User: The target is a Paenibacillus thioesterase II family protein, possibly one domain of it: MINTKLFCIPYAGASATIFNKWKRMNKDIGIVPIELKGRGSRMREPLYKTLKEAVDDVYLRIIDQIDAHSEYSLFGHSMGGLIVFELVHRIINEKIKMPQKIFISGCTCPRERENKQVHLLPKELFFNKIFELGGTDALVFENDELTDLFGPILRADYKITEEYVANNHRKIKSDLFILYGDSDMGSKGEKLINWKNETSGHCDFQKFEGGHFFIIDQEAEVLNYINSILVASNSIK
The starting binder is a nanobody: QVQLQESGGGLVQAGGSLRLSCAASGSDLENAIVGWYRQAPGKQREFVAISEGDYAKFAGSVKGRFTISRDNAKNTVYLQMNSLEPEDTAVYYCNVFEKNRLYWGQGTQVTVSA

Computed backbone of the complex, before any changes:
Amino acid sequence: MINTKLFCIPYAGASATIFNKWKRMNKDIGIVPIELKGRGSRMREPLYKTLKEAVDDVYLRIIDQIDAHSEYSLFGHSMGGLIVFELVHRIINEKIKMPQKIFISGCTCPRERENKQVHLLPKELFFNKIFELGGTDALVFENDELTDLFGPILRADYKITEEYVANNHRKIKSDLFILYGDSDMGSKGEKLINWKNETSGHCDFQKFEGGHFFIIDQEAEVLNYINSILVASNSIK
Amino acid sequence: QVQLQESGGGLVQAGGSLRLSCAASGSDLENAIVGWYRQAPGKQREFVAISEGDYAKFAGSVKGRFTISRDNAKNTVYLQMNSLEPEDTAVYYCNVFEKNRLYWGQGTQVTVSA
């Protein structure tokens, strides 16, 4: 019944638990949420200091699950999309079996990223910037105990994302599937379209209604799209 | 839709114990951030406990008397309340932080008699 694995990497501040409903809703794809250091089941591990540390950690958590006799794919949203992009290049360099499909969601093309330092802002200004992205209730930021627990994780993740500098990689040969929200400022113009330059293969762009957190607001539509790509691929083989 | 239901409240004498339950539908509580709050008559809602995975933090007034545990098979988080005092009398609420949103239960009454 399950013919392929989809490794799913969350956005900044999130636990792998954001993908738990994906596991329940999908019987045709083996959804494998990847928990990041410093949150969820890994709460006691230190937070990442660089994006490279996050990529190295995700690589180690995935590598033993890559089977020569089965297909796998990668999905990442926002920070998770950036991790997926760099992870694919790590996989190429290590000469490991390539993922069947590569999904990058809500993520500005690496070469088009702005030099932002939101992670340096004082607490109130920092959360105001996060609130401006949408998808987060204002009451979340008024809960001191929640923000004391969640805030350091979110800030560390913003730091590694904002300090990331795009590497000079050769083009990926695999197909890229770029998911974006039609109101997401990080996915407009060259921030979106220049993803085409990162692959010599097919680069598909899939629009969803909403902003940066369309993955939450359009969850069923996102899953339907992913299934249409992965299930159709299995039928063709 | 995420929905939370508290249960296990009631009347207990000072020094007694109660175990509150927070059961969820539409959200998986395993490794989720779950909080407990309470509101006494005429007072503002106050923090009691917050947990994520095996991590927990408690308000100073309940530290050492209250603990948190989970039953992932039942998708339920428990607040074990020991050595209860009349000042613990309140409506107790749980919440969960899920996909950038905070969801609240409807509350359960705990009454501690002298």
Where does it sit?

Expert: The binder's I33, I50, Y55, F97 and L102 cover a hydrophobic patch formed by target V140, L146, L149 and F150. CDR1 and CDR2 meet the target loop around G40, while CDR3 reaches target Y11, D137 and E219. Numbering is sequential along each chain, not an antibody scheme. All structures and binding changes here are predicted, not measured. Each step mutates the template, the best design so far.

User: Weaker or stronger: the binder with D28E and N31R?

Expert: Much weaker, by prediction. In CDR1, D28 hydrogen-bonds to target N20, and N31 rests against target G40 and S41. The longer replacements may not fit, but the variant has no reliable placement to show this. The template stays.

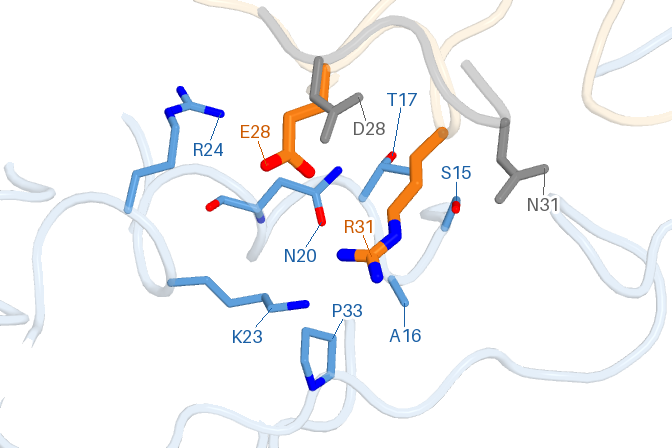
D28E and N31R overlaid on the earlier pose near target T17, N20 and R24, with old side chains gray, new ones orange and target residues blue. Here and below, any dashes link polar atoms that lie close in one sampled model; the text goes by what most predictions agree on, which may be fewer bonds.

User: Is F97N with N100T an upgrade?

Expert: No, a large predicted downgrade, with no trustworthy binding mode. In the template's CDR3, F97 covers target V140, L146 and F150, while N100 hydrogen-bonds to target Y11. A small amide probably replaces the ring poorly, and threonine may miss that bond, but either mutation could be responsible.

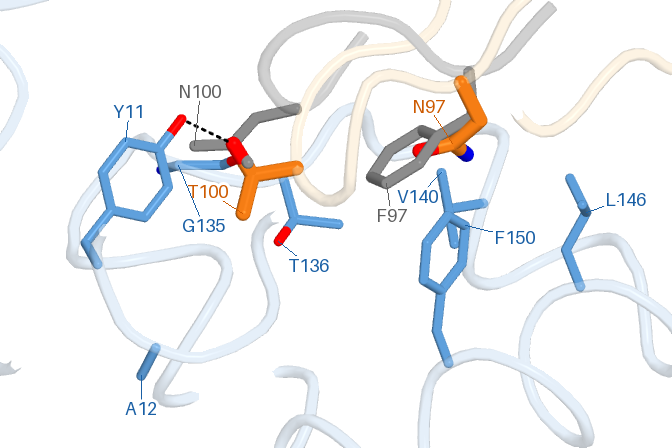
F97N and N100T near target Y11, V140, L146 and F150.

User: Briefly: R101V and binding?

Expert: It is predicted to impair it severely. R101 in CDR3 lies against target D137, and with valine the complex becomes uncertain. Losing a positive charge near that acid may matter, though this contact hardly explains so large a drop.

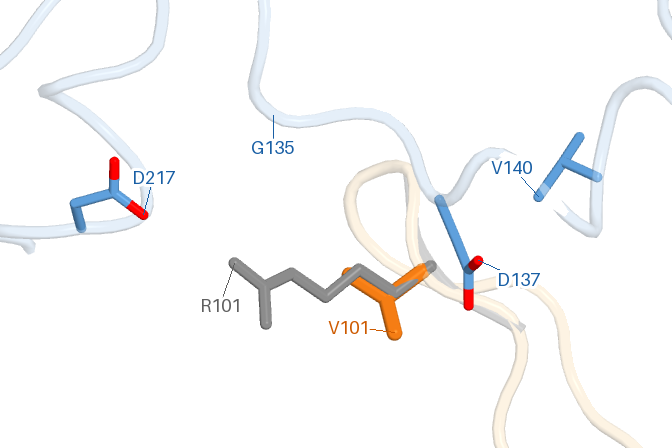
R101V beside target G135, D137, V140 and D217.

User: Is E52Y expected to increase affinity?

Expert: Yes, an increase is expected. E52 in CDR2 touches target G40 and hydrogen-bonds to its backbone. Tyrosine keeps both interactions and adds packing against target R39, M43 and L149, so its ring seems to bridge the loop and the hydrophobic patch. E52Y enters the template.

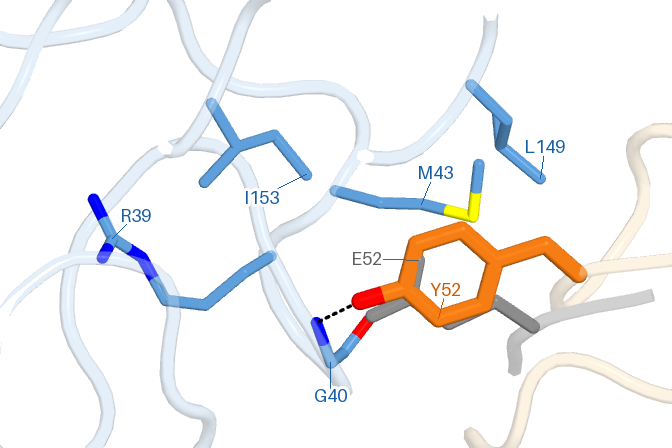
E52Y among target R39, G40, M43 and L149.

User: Imagine the template with only N31D and R101K added. How does its affinity compare?

Expert: Lower predicted affinity. D31 still touches target G40 and bonds to the backbone of S41, but brings a negative charge near target E35, which may repel it. K101, like the arginine in this template, only grazes the target. Their effects cannot be separated, and neither is kept.

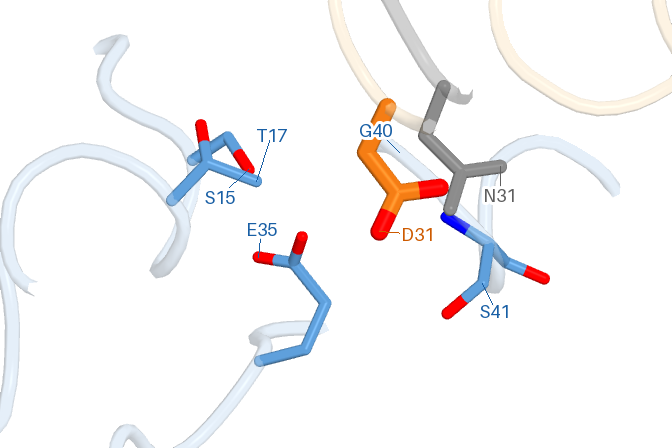
N31D near target E35, G40 and S41.

User: Weaker or stronger with E30T and N31D?

Expert: Weaker, as modelled. E30 in CDR1 has no lasting contact, T30 just brushes target T17, and D31 retains the packing against target G40 and S41. The contacts explain little. Both variants containing N31D lose, which casts suspicion on it without isolating it.

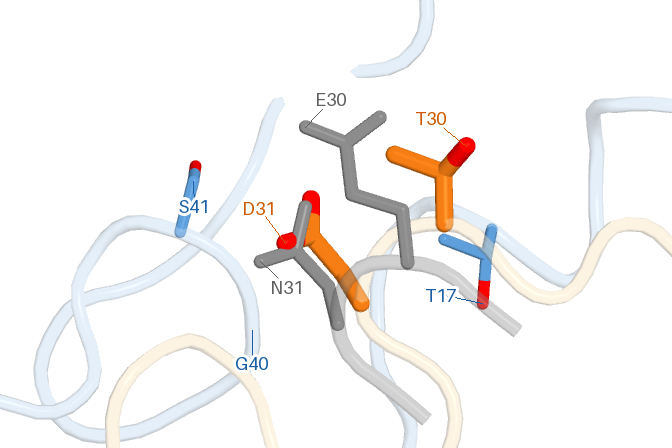
E30T and N31D beside target T17, G40 and S41.

User: Is I33V with Y52E an upgrade?

Expert: No, a steep predicted downgrade, leaving no dependable pose. Y52E gives up the ring's packing, while I33V shortens a CDR1 side chain that touches target L146 and L149. The starting design has a defined interface with E52, so valine probably adds to the damage.

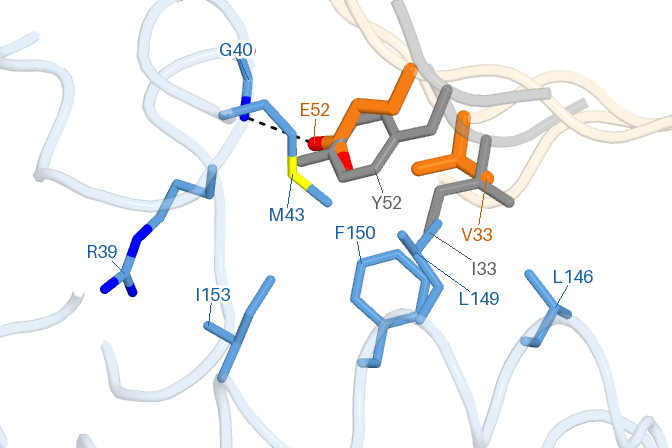
I33V and Y52E near target G40, M43, L146 and L149.

User: Briefly: S27E with I33N, and binding?

Expert: The pair greatly improves predicted binding, and both join the template. N33 contacts target F150 in place of L146 and L149. CDR1 appears to resettle: N31 leaves target G40 and S41, while the backbones of D28 and E30 bond to target N20. Y52 also reaches target S15.

S27 has no stable contact, and E27 sits near target E219, an unpromising pairing of like charges. The rearrangement may explain the gain, but neither mutation can take sole credit.

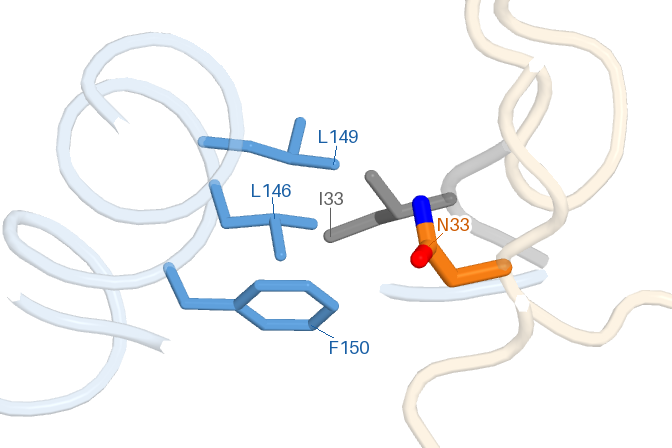
I33N beside target L146, L149 and F150.

User: Is K99A expected to increase affinity?

Expert: No; a large decrease is expected. K99 in CDR3 lies along target I18 and I216 and forms a salt bridge with E219. Alanine keeps only the I216 contact, and neighbouring N100 loses its hold on target Y11. A new salt bridge from R101 to target D217 does not compensate. Lysine seems to suit this spot through both its hydrocarbon stem and its charged tip.

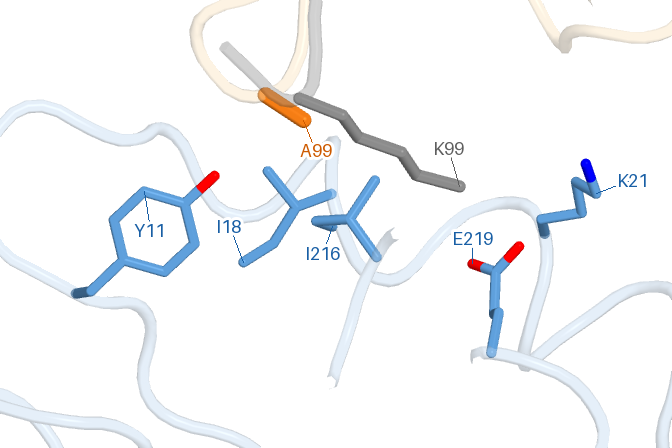
K99A among target Y11, I18, I216 and E219.

User: Suppose only D28A and D54S distinguish a variant from the template. How does it compare?

Expert: Lower computed affinity. A28 merely skims target N20, where D28 packs and makes a backbone hydrogen bond. In CDR2, S54 still bonds to target R44, as the backbone of D54 does. Backbone bonds from E30 to target N20 and from L102 to target D137 also disappear, so the cost may be spread across the interface.

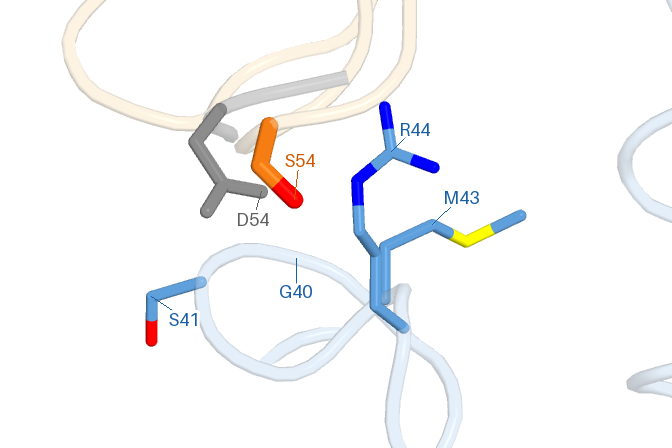
D54S near target G40, S41, M43 and R44.

User: Weaker or stronger: the binder with G53L?

Expert: Far weaker in the prediction, with no clear docking position. G53 in CDR2 sits just within reach of target G40 and S41. Leucine may crowd that loop or disfavor a backbone shape that glycine allows.

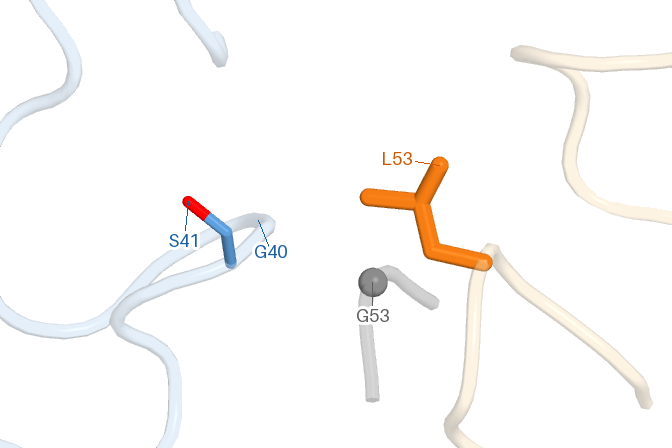
G53L beside target G40 and S41.

User: Is D28A with L29N an upgrade?

Expert: No, a major downgrade is predicted. In CDR1, N29 settles against target T17 and N20, whereas L29 only brushes N20. However, A28 loses steady contact, E30 loses its bond to target N20, and Y55 leaves target M43. Both D28A variants give up the backbone bonds to N20, suggesting these matter, although D28A never appears alone.

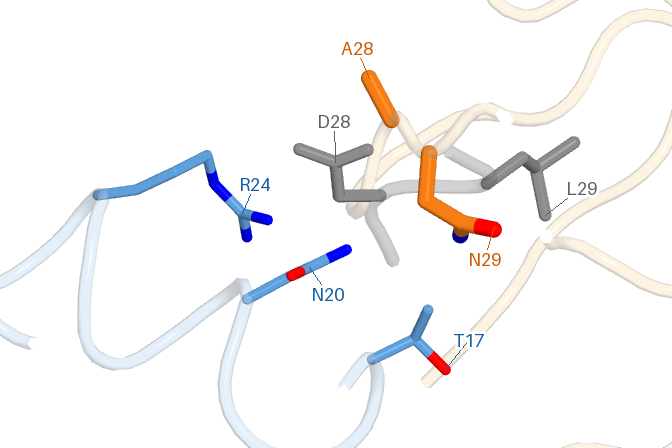
D28A and L29N near target T17, N20 and R24.

User: Briefly: N33V with Y52E, and binding?

Expert: They sharply impair modelled binding, and no convincing complex emerges. In the template, N33 touches target F150, and Y52 spans target S15, R39, G40, M43, L149 and F150. Glutamate probably cannot cover that surface, and valine may unsettle CDR1.

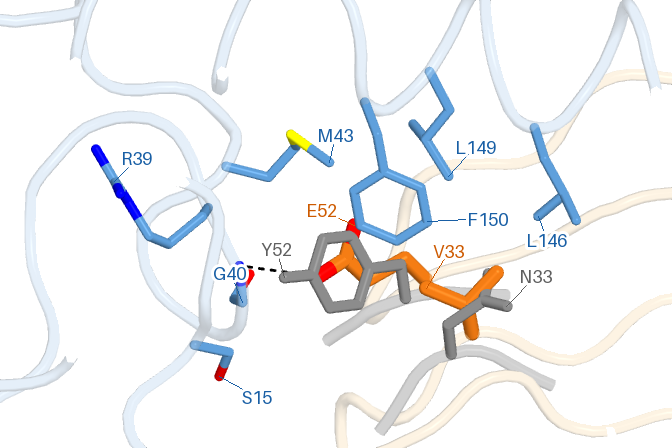
N33V and Y52E among target S15, M43, L149 and F150.

User: Are G53Q and N100F expected to increase affinity?

Expert: No; a large decrease is expected. Q53 presses closer to target G40, and F100 packs broadly, including against target Y11, F150 and F213. Yet N100's hydrogen bonds to target Y11 and G135 vanish, as do CDR1's backbone bonds to target N20. Added bulk apparently fails to replace polar anchoring, though losing the glycine could also be responsible.

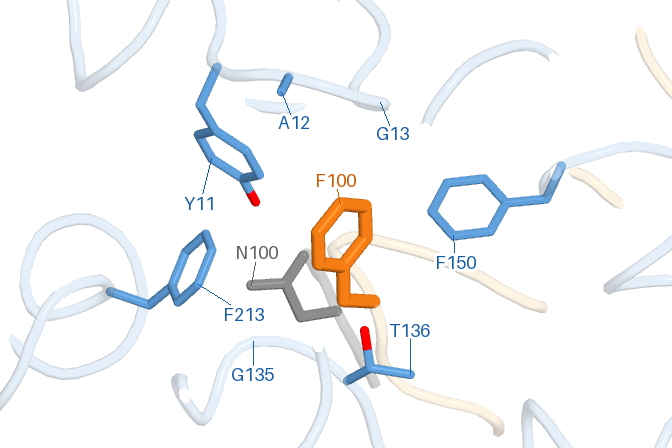
N100F among target Y11, G135, F150 and F213.

User: Imagine the template changed only by E98D and N100G. What happens to affinity?

Expert: Much lower affinity is predicted. E98 in CDR3 hydrogen-bonds to target T17 and the backbone of I18. Aspartate has the same charge but less reach, and scarcely meets T17. G100 keeps the backbone bond to target D137 but loses asparagine's other contacts. Either loss could account for the drop.

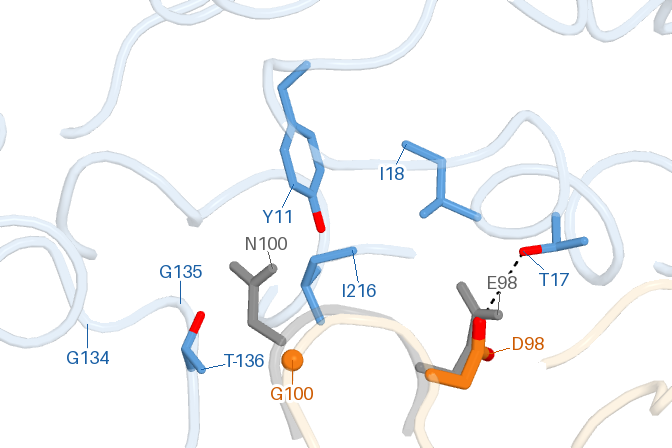
E98D and N100G near target Y11, T17, I18 and G135.

User: Weaker or stronger with A32L?

Expert: Much weaker, as computed. A32 in CDR1 lightly touches target T17, and leucine packs against it. The loop seems to shift to make room: G26 gains a backbone bond and E27 a salt bridge to target R24, while D28 and E30 lose their bonds to target N20.

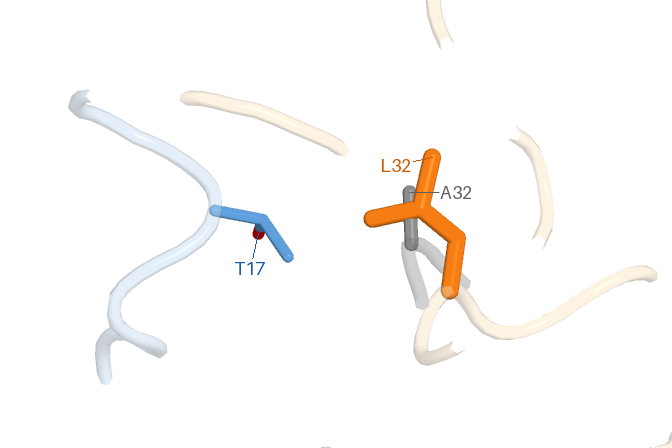
A32L beside target T17.

User: Which design comes out best?

Expert: The one carrying S27E, I33N and E52Y. It has a confidently modelled interface and far better predicted binding than the start: QVQLQESGGGLVQAGGSLRLSCAASGEDLENANVGWYRQAPGKQREFVAISYGDYAKFAGSVKGRFTISRDNAKNTVYLQMNSLEPEDTAVYYCNVFEKNRLYWGQGTQVTVSA

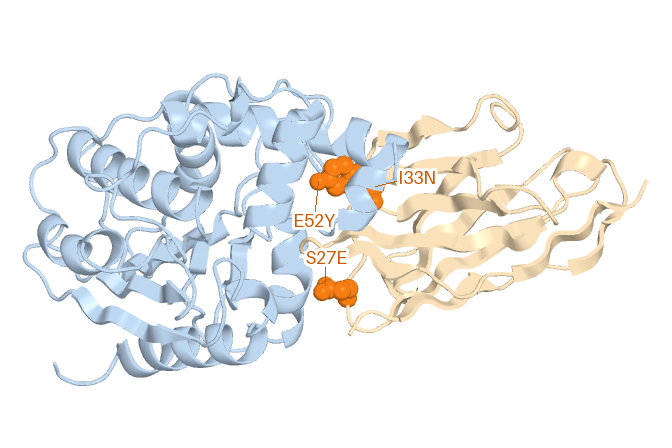
The final complex, target pale blue and binder pale orange, with the S27E, I33N and E52Y side chains as orange spheres.

User: What does this target want from a binder?

Expert: The predictions favor tyrosine at binder position 52, linking the target's G40 loop to its hydrophobic patch, with I50, Y55, F97 and L102 supplying further nonpolar cover. In CDR3, they favor a long acid at 98 for target T17 and I18, lysine at 99 for target E219, and asparagine at 100 for target Y11 and G135. In CDR1, they favor E27 and N33 together, with the backbones of D28 and E30 bonded to target N20.

They disfavor leucine at 32 or 53, alanine at 99 and valine at 101, and every pairing that removes D28 or N100 fares worse. Extra packing appears to help when existing hydrogen bonds survive, and to be a poor trade when it displaces them.